# Shaping a helical minibinder against a Bacteroides DUF2693 protein

The site on this DUF2693 domain-containing protein from Bacteroides poses a problem of mixed chemistry. Hydrophobic side chains on its strands and on a neighbouring helix lie among charged residues and exposed backbone groups. A binder has to cover the greasy parts without stranding polar groups that give up their water.

Target sequence: MTKEKRLIATNKTEEERDRLTEVWKKRIVSEKGYSETIAERIAEKVKSLADYMQYGHAIIAYYRQNGSFQLVTGTLISYSKDFHHSYDMKQVHSTFIFWCMEEKGWRTFQIENFLDWKPIV

Starting minibinder, 68 residues: MSKSKKRKREDADQRLLKPQKIVQILFKILDSSTDPKTIVKIIKKIAKSLSAKDRDLIEKLLEQLLQQ

Here is the predicted structure of the unmutated complex.
């Protein structure tokens, strides 16, 4: 790949990540009424979670739609095996899927209901 | 933005920031080797300074931690 093509590809990737973060931010503001600054922080945390869980396990705190609090261990390590294609964060519009270790199954949360996460190292 | 809308936005932000603060404290507790009963005391003490919804959230989390 030439230097020029690599630079162009890098810019497209950054635009795609910016667009994804903007989509998530707008939804979070719409559903929860948070400030844009707070919504952007949530979107960035969810993006970091998705990045990390492709290689590791995380503790995730979120609310279910009925308001119940959840604190679980999750991962995306087995995503490709179970779904037969690579994980693509850009396909996430509002519903975040993860493998829940405690329940031994795929679970979901809406990104606006996310609270926080930490890596398990 | 009017003062009323600004306060509603700030109130909405606190509905996230307060539970996040609680979760961060819980993450620190999960990283420690502290005795479970001492952990429960600390969490209950912190919960007293929070809303009834936040207290209920903390109590349910404590029940989950103690089942381990």
């Amino acid at each position: 790949m030439t230097k020029e093509k690599r630079l162009i590809a890098t810019n497209k990737t950054e635009e795609e990540r910016d667009r994804l973060t903007e989509v998530w931010k707008k939804r979070i503001v719409s559903e929860k009424g948070y400030s844009e600054t707070i919504a952007e922080r949530i979107a960035e945390k969810v993006k970091s979670l998705a990045d990390y869980m492709q290689y590791g396990h995380a503790i995730i705190a979120y609310y279910r739609q009925n308001g119940s609090f959840q604190l679980v261990t999750g991962t995306l390590i087995s995503y490709s095996k179970d779904f037969h294609h690579s994980y693509d964060m850009k396909q996430v519009h509002s519903t975040f899927i993860f493998w829940c270790m405690e329940e031994k199954g795929w679970r979901t949360f809406q990104i606006e209901n996310f609270l926080d996460w930490k890596p398990i190292v | 933005m009017s003062k009323s809308k600004k306060r509603k936005r700030e109130d909405a932000d606190q509905r996230l920031l307060k539970p996040q603060k609680i979760v961060q404290i819980l993450f620190k507790i999960l990283d420690s080797s502290t005795d479970p009963k001492t952990i429960v005391k600390i969490i209950k003490k912190i919960a007293k300074s929070l809303s009834a919804k936040d207290r209920d959230l903390i109590e349910k989390l404590l029940e989950q931690l103690l089942q381990q």

The binder's helix 1 runs from the target's Y34–S35 loop, past the helical residues I38 and I42, to the strand carrying L115 through K118. Its helix 3 rests on target F69 and L71. All structures and binding effects here are computed from a model of the interface, not measured. Each round alters the working design, the best so far, at three positions together, so explanations are inferences.

## Helix 3 on the strands, helix 1 along the site

Round 1 makes L57I, Q64F and Q67A, and predicted recognition of the target is far better. Binder Q64 only grazes target L71, whereas F64 lies against target I59, L71, V72 and T73. I57 keeps the leucine's contact with target F69, and position 67 has no lasting contact in either form. Covering a largely hydrophobic patch with a ring is the likeliest source of the gain. All three substitutions enter the working design.

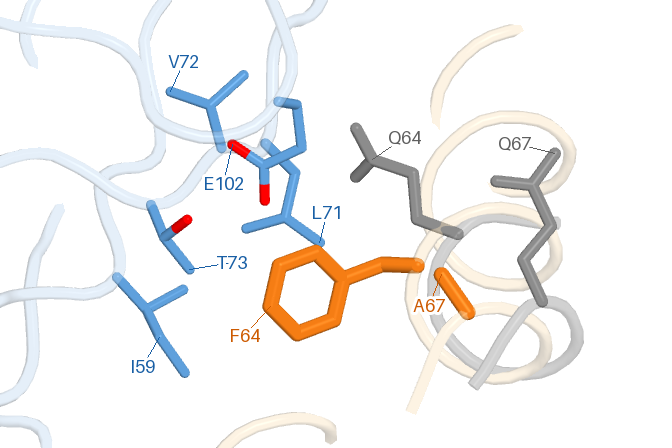
Q64F and Q67A near target I59, L71, V72 and T73, with old side chains gray (overlaid on the new pose), new ones orange and target residues blue. Each close-up shows one of several predicted models, with close polar atoms joined by dashes; the text goes by what most predictions agree on, which may be fewer bonds.

Round 2 tries R9M, V23I and F64R, a mutant expected to bind much less avidly than the working design. R64 retains target I59, hydrogen-bonds to T73 and forms a salt bridge with E102, but leaves L71 and V72. M9 loses target Y34, while I23 adds target L115 to its contacts. Exposed polar bonds compete with water and may repay little of the lost hydrophobic burial. The variant is dropped.

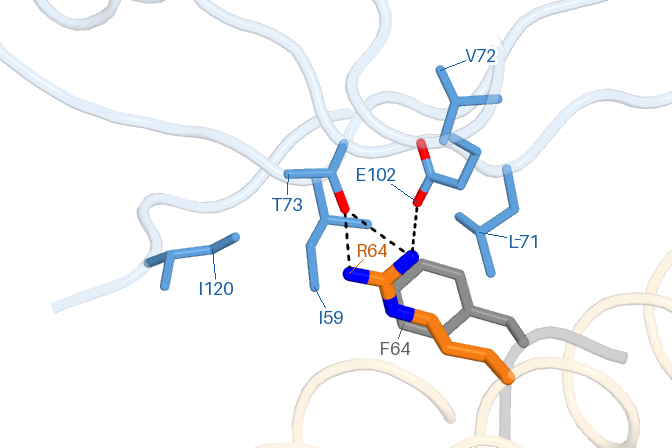
F64R beside target I59, L71, V72, T73 and E102.

With A12P, K18A and Q20E in round 3, predicted binding strength holds about level. Binder Q20 hydrogen-bonds to the backbone of target L115 and leans on D116; E20 instead bonds to target Y63 and touches L115. P12 loses target G33, and position 18 stays clear of the interface. The pose shifts, gaining contacts on the strands and losing some at the target's Y34–S35 loop, perhaps an even trade. The working design stands.

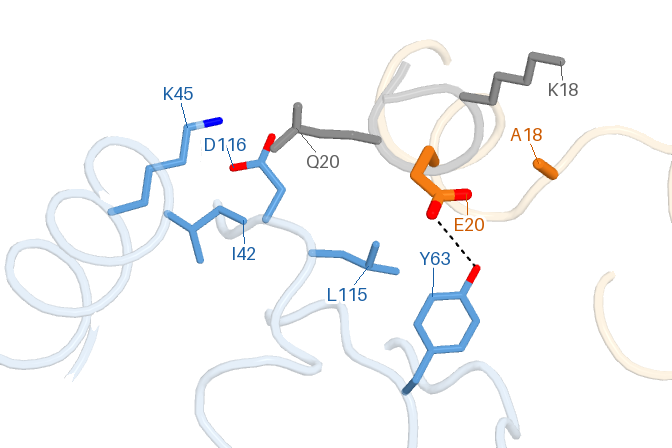
Q20E and K18A, with target Y63, L115 and D116.

Round 4 introduces R9Y, D54M and F64V, and modelled recognition is far poorer. Valine is hydrophobic but short: V64 merely brushes target L71, where the ring spanned a whole patch. Y9 gives up the arginine's packing on target Y34 and S35, and M54 loses a faint contact with target Y63. Position 64 seems to need reach as well as hydrophobicity. Nothing is kept.

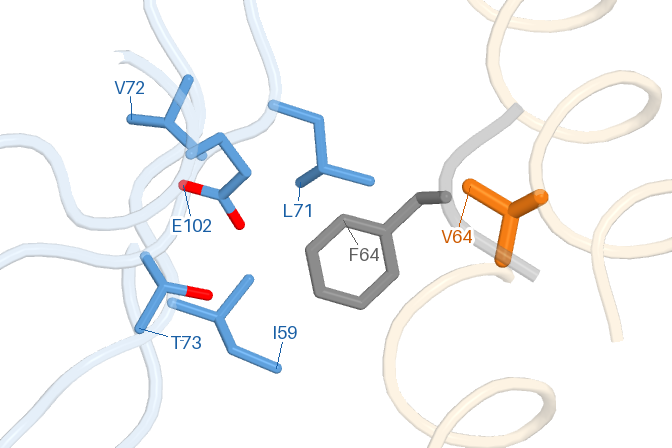
F64V beside target I59, L71, V72 and T73.

## Helix 1 from the loop to the strand

Round 5 combines A12M, D13G and F27Y, and this mutant should bind far less avidly. It yields no reliable pose, so its contacts cannot be read. In the working design, A12 touches target G33, D13 hydrogen-bonds to the side chain and backbone of target S35, and F27 covers target I59 and D116 through K118. Glycine cannot make the aspartate's side-chain bonds and tends to weaken helices, but the cause remains open. The variant is set aside.

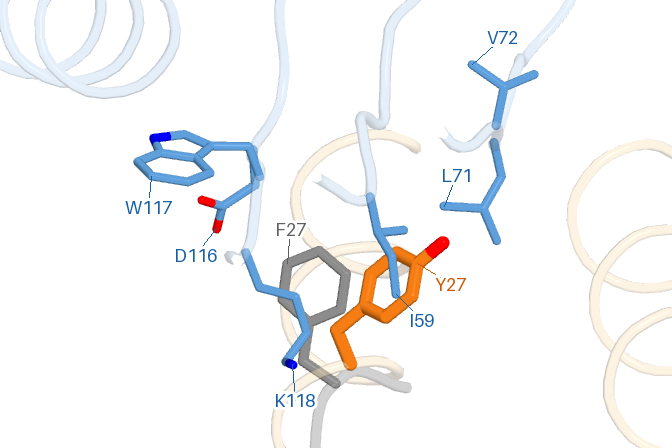
F27Y, laid onto the earlier pose, near target I59, D116, W117 and K118.

For D13N, L17F and L30M in round 6, computed binding strength shrinks sharply. N13 loses the bonds to target S35, both N13 and F17 lose target I38, and binder R9 leaves the loop too. M30, like the leucine, just skims target I59. A carboxylate accepts hydrogen bonds more strongly than an amide, so D13 may anchor this end, although the bulkier F17 could also dislodge it. These substitutions are discarded.

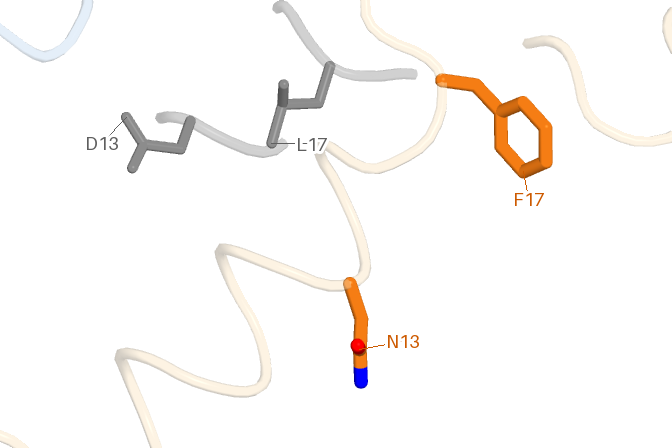
D13N and L17F, with the old binder laid onto the new pose and no target residue near enough to draw.

Round 7 makes R9K, A12F and L26Y, and predicted recognition is poorer. K9 exchanges packing on target Y34 and S35 for a hydrogen bond to the Y34 backbone. F12 and Y26 reach only what their smaller predecessors did, target G33 and L71 respectively. The added bulk finds no new partners, though the contacts do not clearly explain the decline. The working design is unchanged.

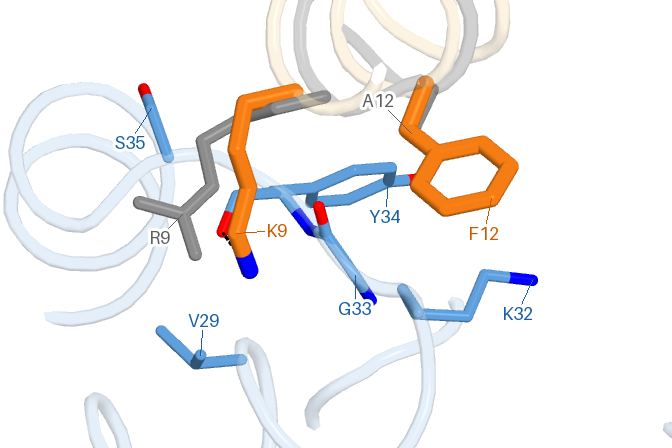
R9K and A12F near target G33, Y34 and S35.

## The hydrophobic patches under both helices

Round 8 brings L16F, I57V and K60R, a mutant predicted to bind much less avidly. F16 keeps the leucine's contacts with target Y34, I42 and L115 and adds I38. V57 and R60 both stay on target F69, with R60 also bonding to its backbone. Elsewhere, binder Q20 moves its hydrogen bond from target L115 to D116, and binder F64 loses target T73. These modest changes do not account for so large a drop, and none is retained.

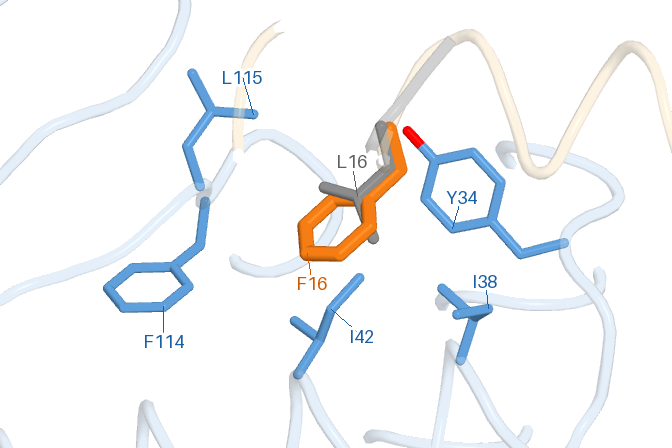
L16F among target Y34, I38, I42 and L115.

With A12N, R15L and F27D in round 9, modelled binding strength falls steeply. No trustworthy pose emerges. A12 and R15 had only light contact with the target, at G33 and K32, but F27 had covered a broad patch. Aspartate there removes the ring and would put negative charge near target I59 and D116, making it the leading suspect. The variant is dropped.

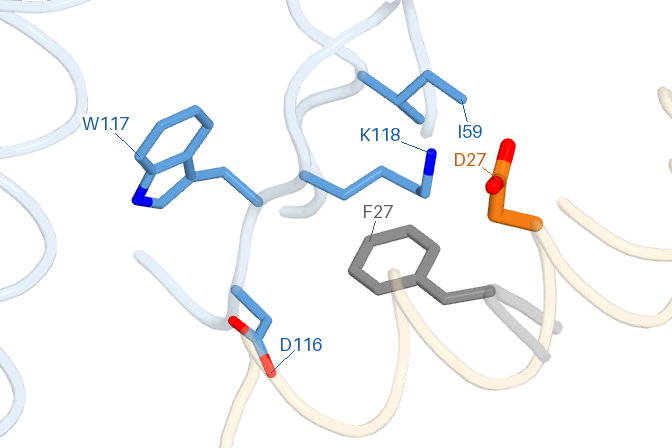
F27D, laid onto the earlier pose, beside target I59, D116, W117 and K118.

Round 10 tests D54N, D56S and I57N, and computed recognition is far poorer. None of the new residues holds a contact, and the pose shifts. Binder D56's hydrogen bond to the backbone of target F69 disappears, as does packing on F69 by positions 57 and 60. A polar amide is probably a poor replacement for isoleucine against this aromatic ring. Nothing carries forward.

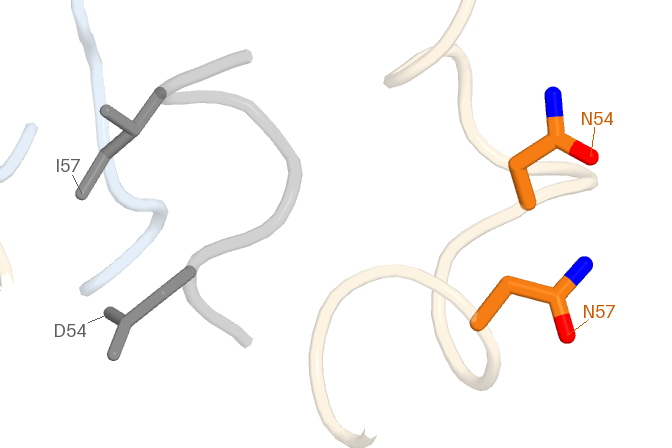
D54N and I57N, with the old binder laid onto the new pose and no target residue within drawing range.

Round 11 makes L16V, Q24N and K60I, and the mutant should bind less avidly. V16 still meets target Y34 and I42 but no longer L115, and N24 loses the glutamine's hydrogen bond to target D116. Each is one carbon shorter than before and apparently falls short of its partner. I60 keeps the contact with target F69. The working design stays.

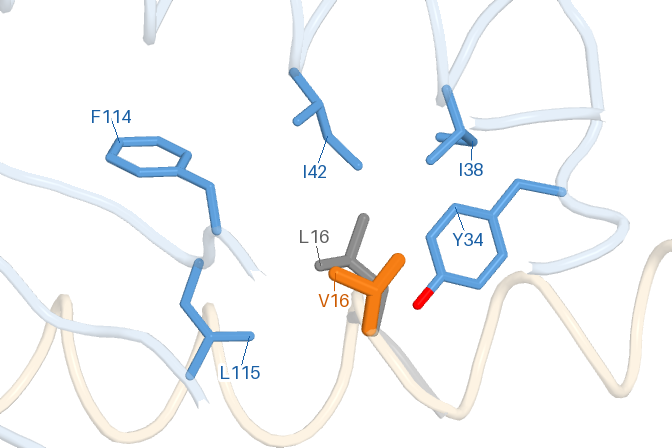
L16V among target Y34, I38, I42 and L115.

For L16Y, D56E and L61F in round 12, predicted binding strength grows. Y16 adds target I38 to the leucine's contacts and hydrogen-bonds to the backbone of target L115, presumably through the hydroxyl that phenylalanine lacks. Binder Q20 now bonds to target D116 instead of that backbone. F61 covers target I59, L71 and V72, where leucine only brushed L71, while E56 gives up the bond to target F69. Either ring, or both, could explain the gain. All three substitutions join the working design.

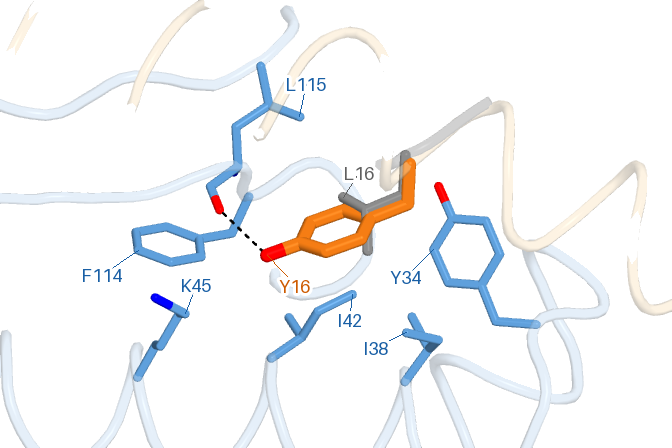
L16Y among target Y34, I38, I42 and L115.

## Around target L115, D116 and F69

Round 13 introduces Q24I, F27Y and I58P, and predicted recognition is essentially intact. Y27 keeps the phenylalanine's packing and adds hydrogen bonds to the backbones of target I59 and D116. These may offset I24's loss of the bond to D116 and P58's loss of faint contacts with target F69 and L71. Tyrosine's acceptance here points suspicion in round 5 toward D13G or A12M, although the background differs. With no clear gain, the variant is not adopted.

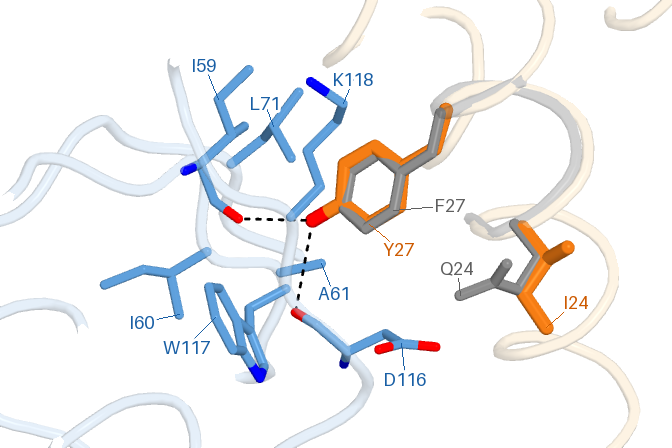
F27Y and Q24I near target I59, D116, W117 and K118.

Round 14 makes Y16L, I57T and F61L, a mutant expected to bind far less avidly. L16 loses target I38 and the backbone bond to L115, and L61 retains only target L71. T57 keeps target F69 but loses Q70 and L71, which the isoleucine reaches in the working design. This supports the value of the two rings, though the smaller, more polar threonine may share the blame. The variant is discarded.

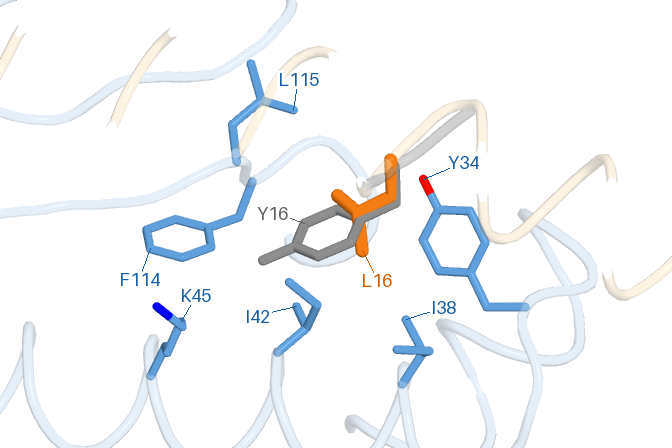
Y16L among target Y34, I38, I42 and L115.

With K8A, Q20E and A47L in round 15, computed binding strength declines. Positions 8 and 47 have no lasting target contact before or after. As in round 3, E20 turns from target D116 to Y63, and the pose shifts, losing contacts at the Y34–S35 loop. Repulsion between carboxylates could explain both shifts, though only this one comes with a predicted cost. The working design stands.

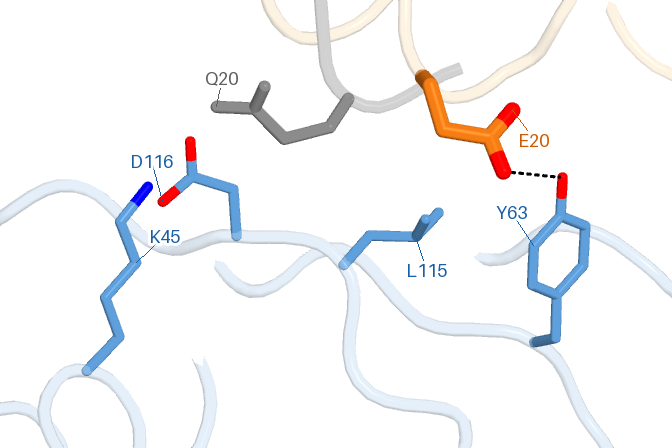
Q20E near target Y63, L115 and D116.

Round 16 tries A12P, V23I and K28R, and modelled recognition is poorer. P12 still touches target Y34, I23 still meets target A61 and F69, and position 28 remains off the interface. Binder R9 loses target S35, and binder I57 loses target L71. Proline can distort a helix, but round 3 tolerated it, so the cause is unclear. None is kept.

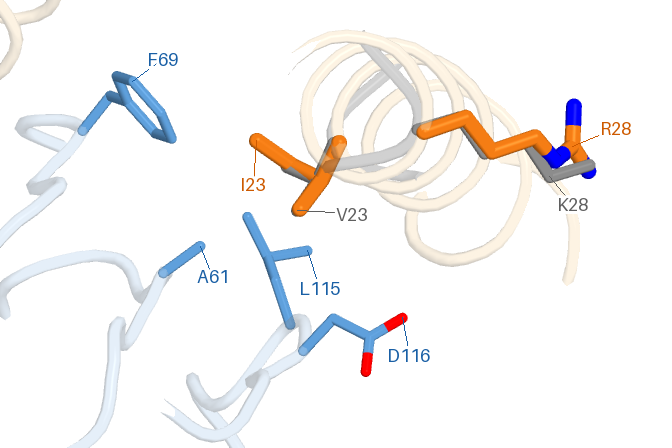
V23I and K28R, with target A61, F69, L115 and D116.

## What the target asks of a binder

The best design overall comes from round 12. It carries L16Y, D56E, L57I, L61F, Q64F and Q67A, and is predicted, with a confident interface, to bind far better than the start.

Final sequence: MSKSKKRKREDADQRYLKPQKIVQILFKILDSSTDPKTIVKIIKKIAKSLSAKDREIIEKFLEFLLAQ

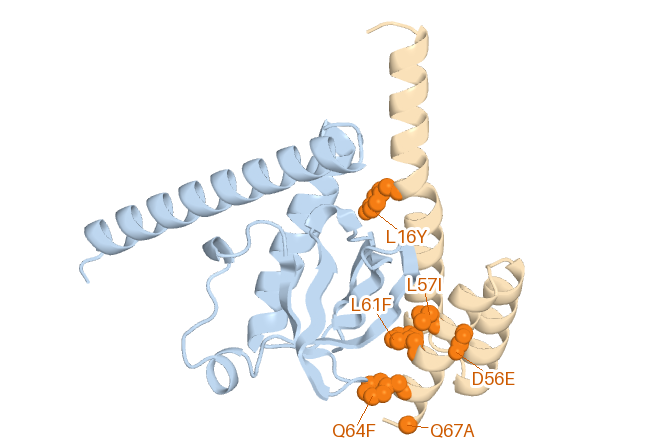
The final complex, with the target pale blue, the binder pale orange and side chains that differ from the start as orange spheres.

The predictions favor aromatic side chains on the target's hydrophobic patches. Binder Y16 sits among target Y34, I38, I42 and L115 and bonds to the backbone. Phenylalanine or tyrosine at binder position 27 covers target I59 and D116 through K118. On helix 3, F61 covers target I59, L71 and V72, with F64 now alongside on target T73, M101 and E102. Binder V23 and I57 supply aliphatic packing around target F69.

Polar residues are favored where they have specific partners: binder D13 with target S35, neutral Q20 and probably Q24 with target D116, and binder D31, never varied, with target K118.

The predictions argue against replacing D13, shortening the side chains at 16, 61 or 64, putting charge at 27 or 64, and making 57 polar. Glutamate at 20 brings no predicted benefit. Since no substitution is tested alone, each preference remains an inference from combined changes.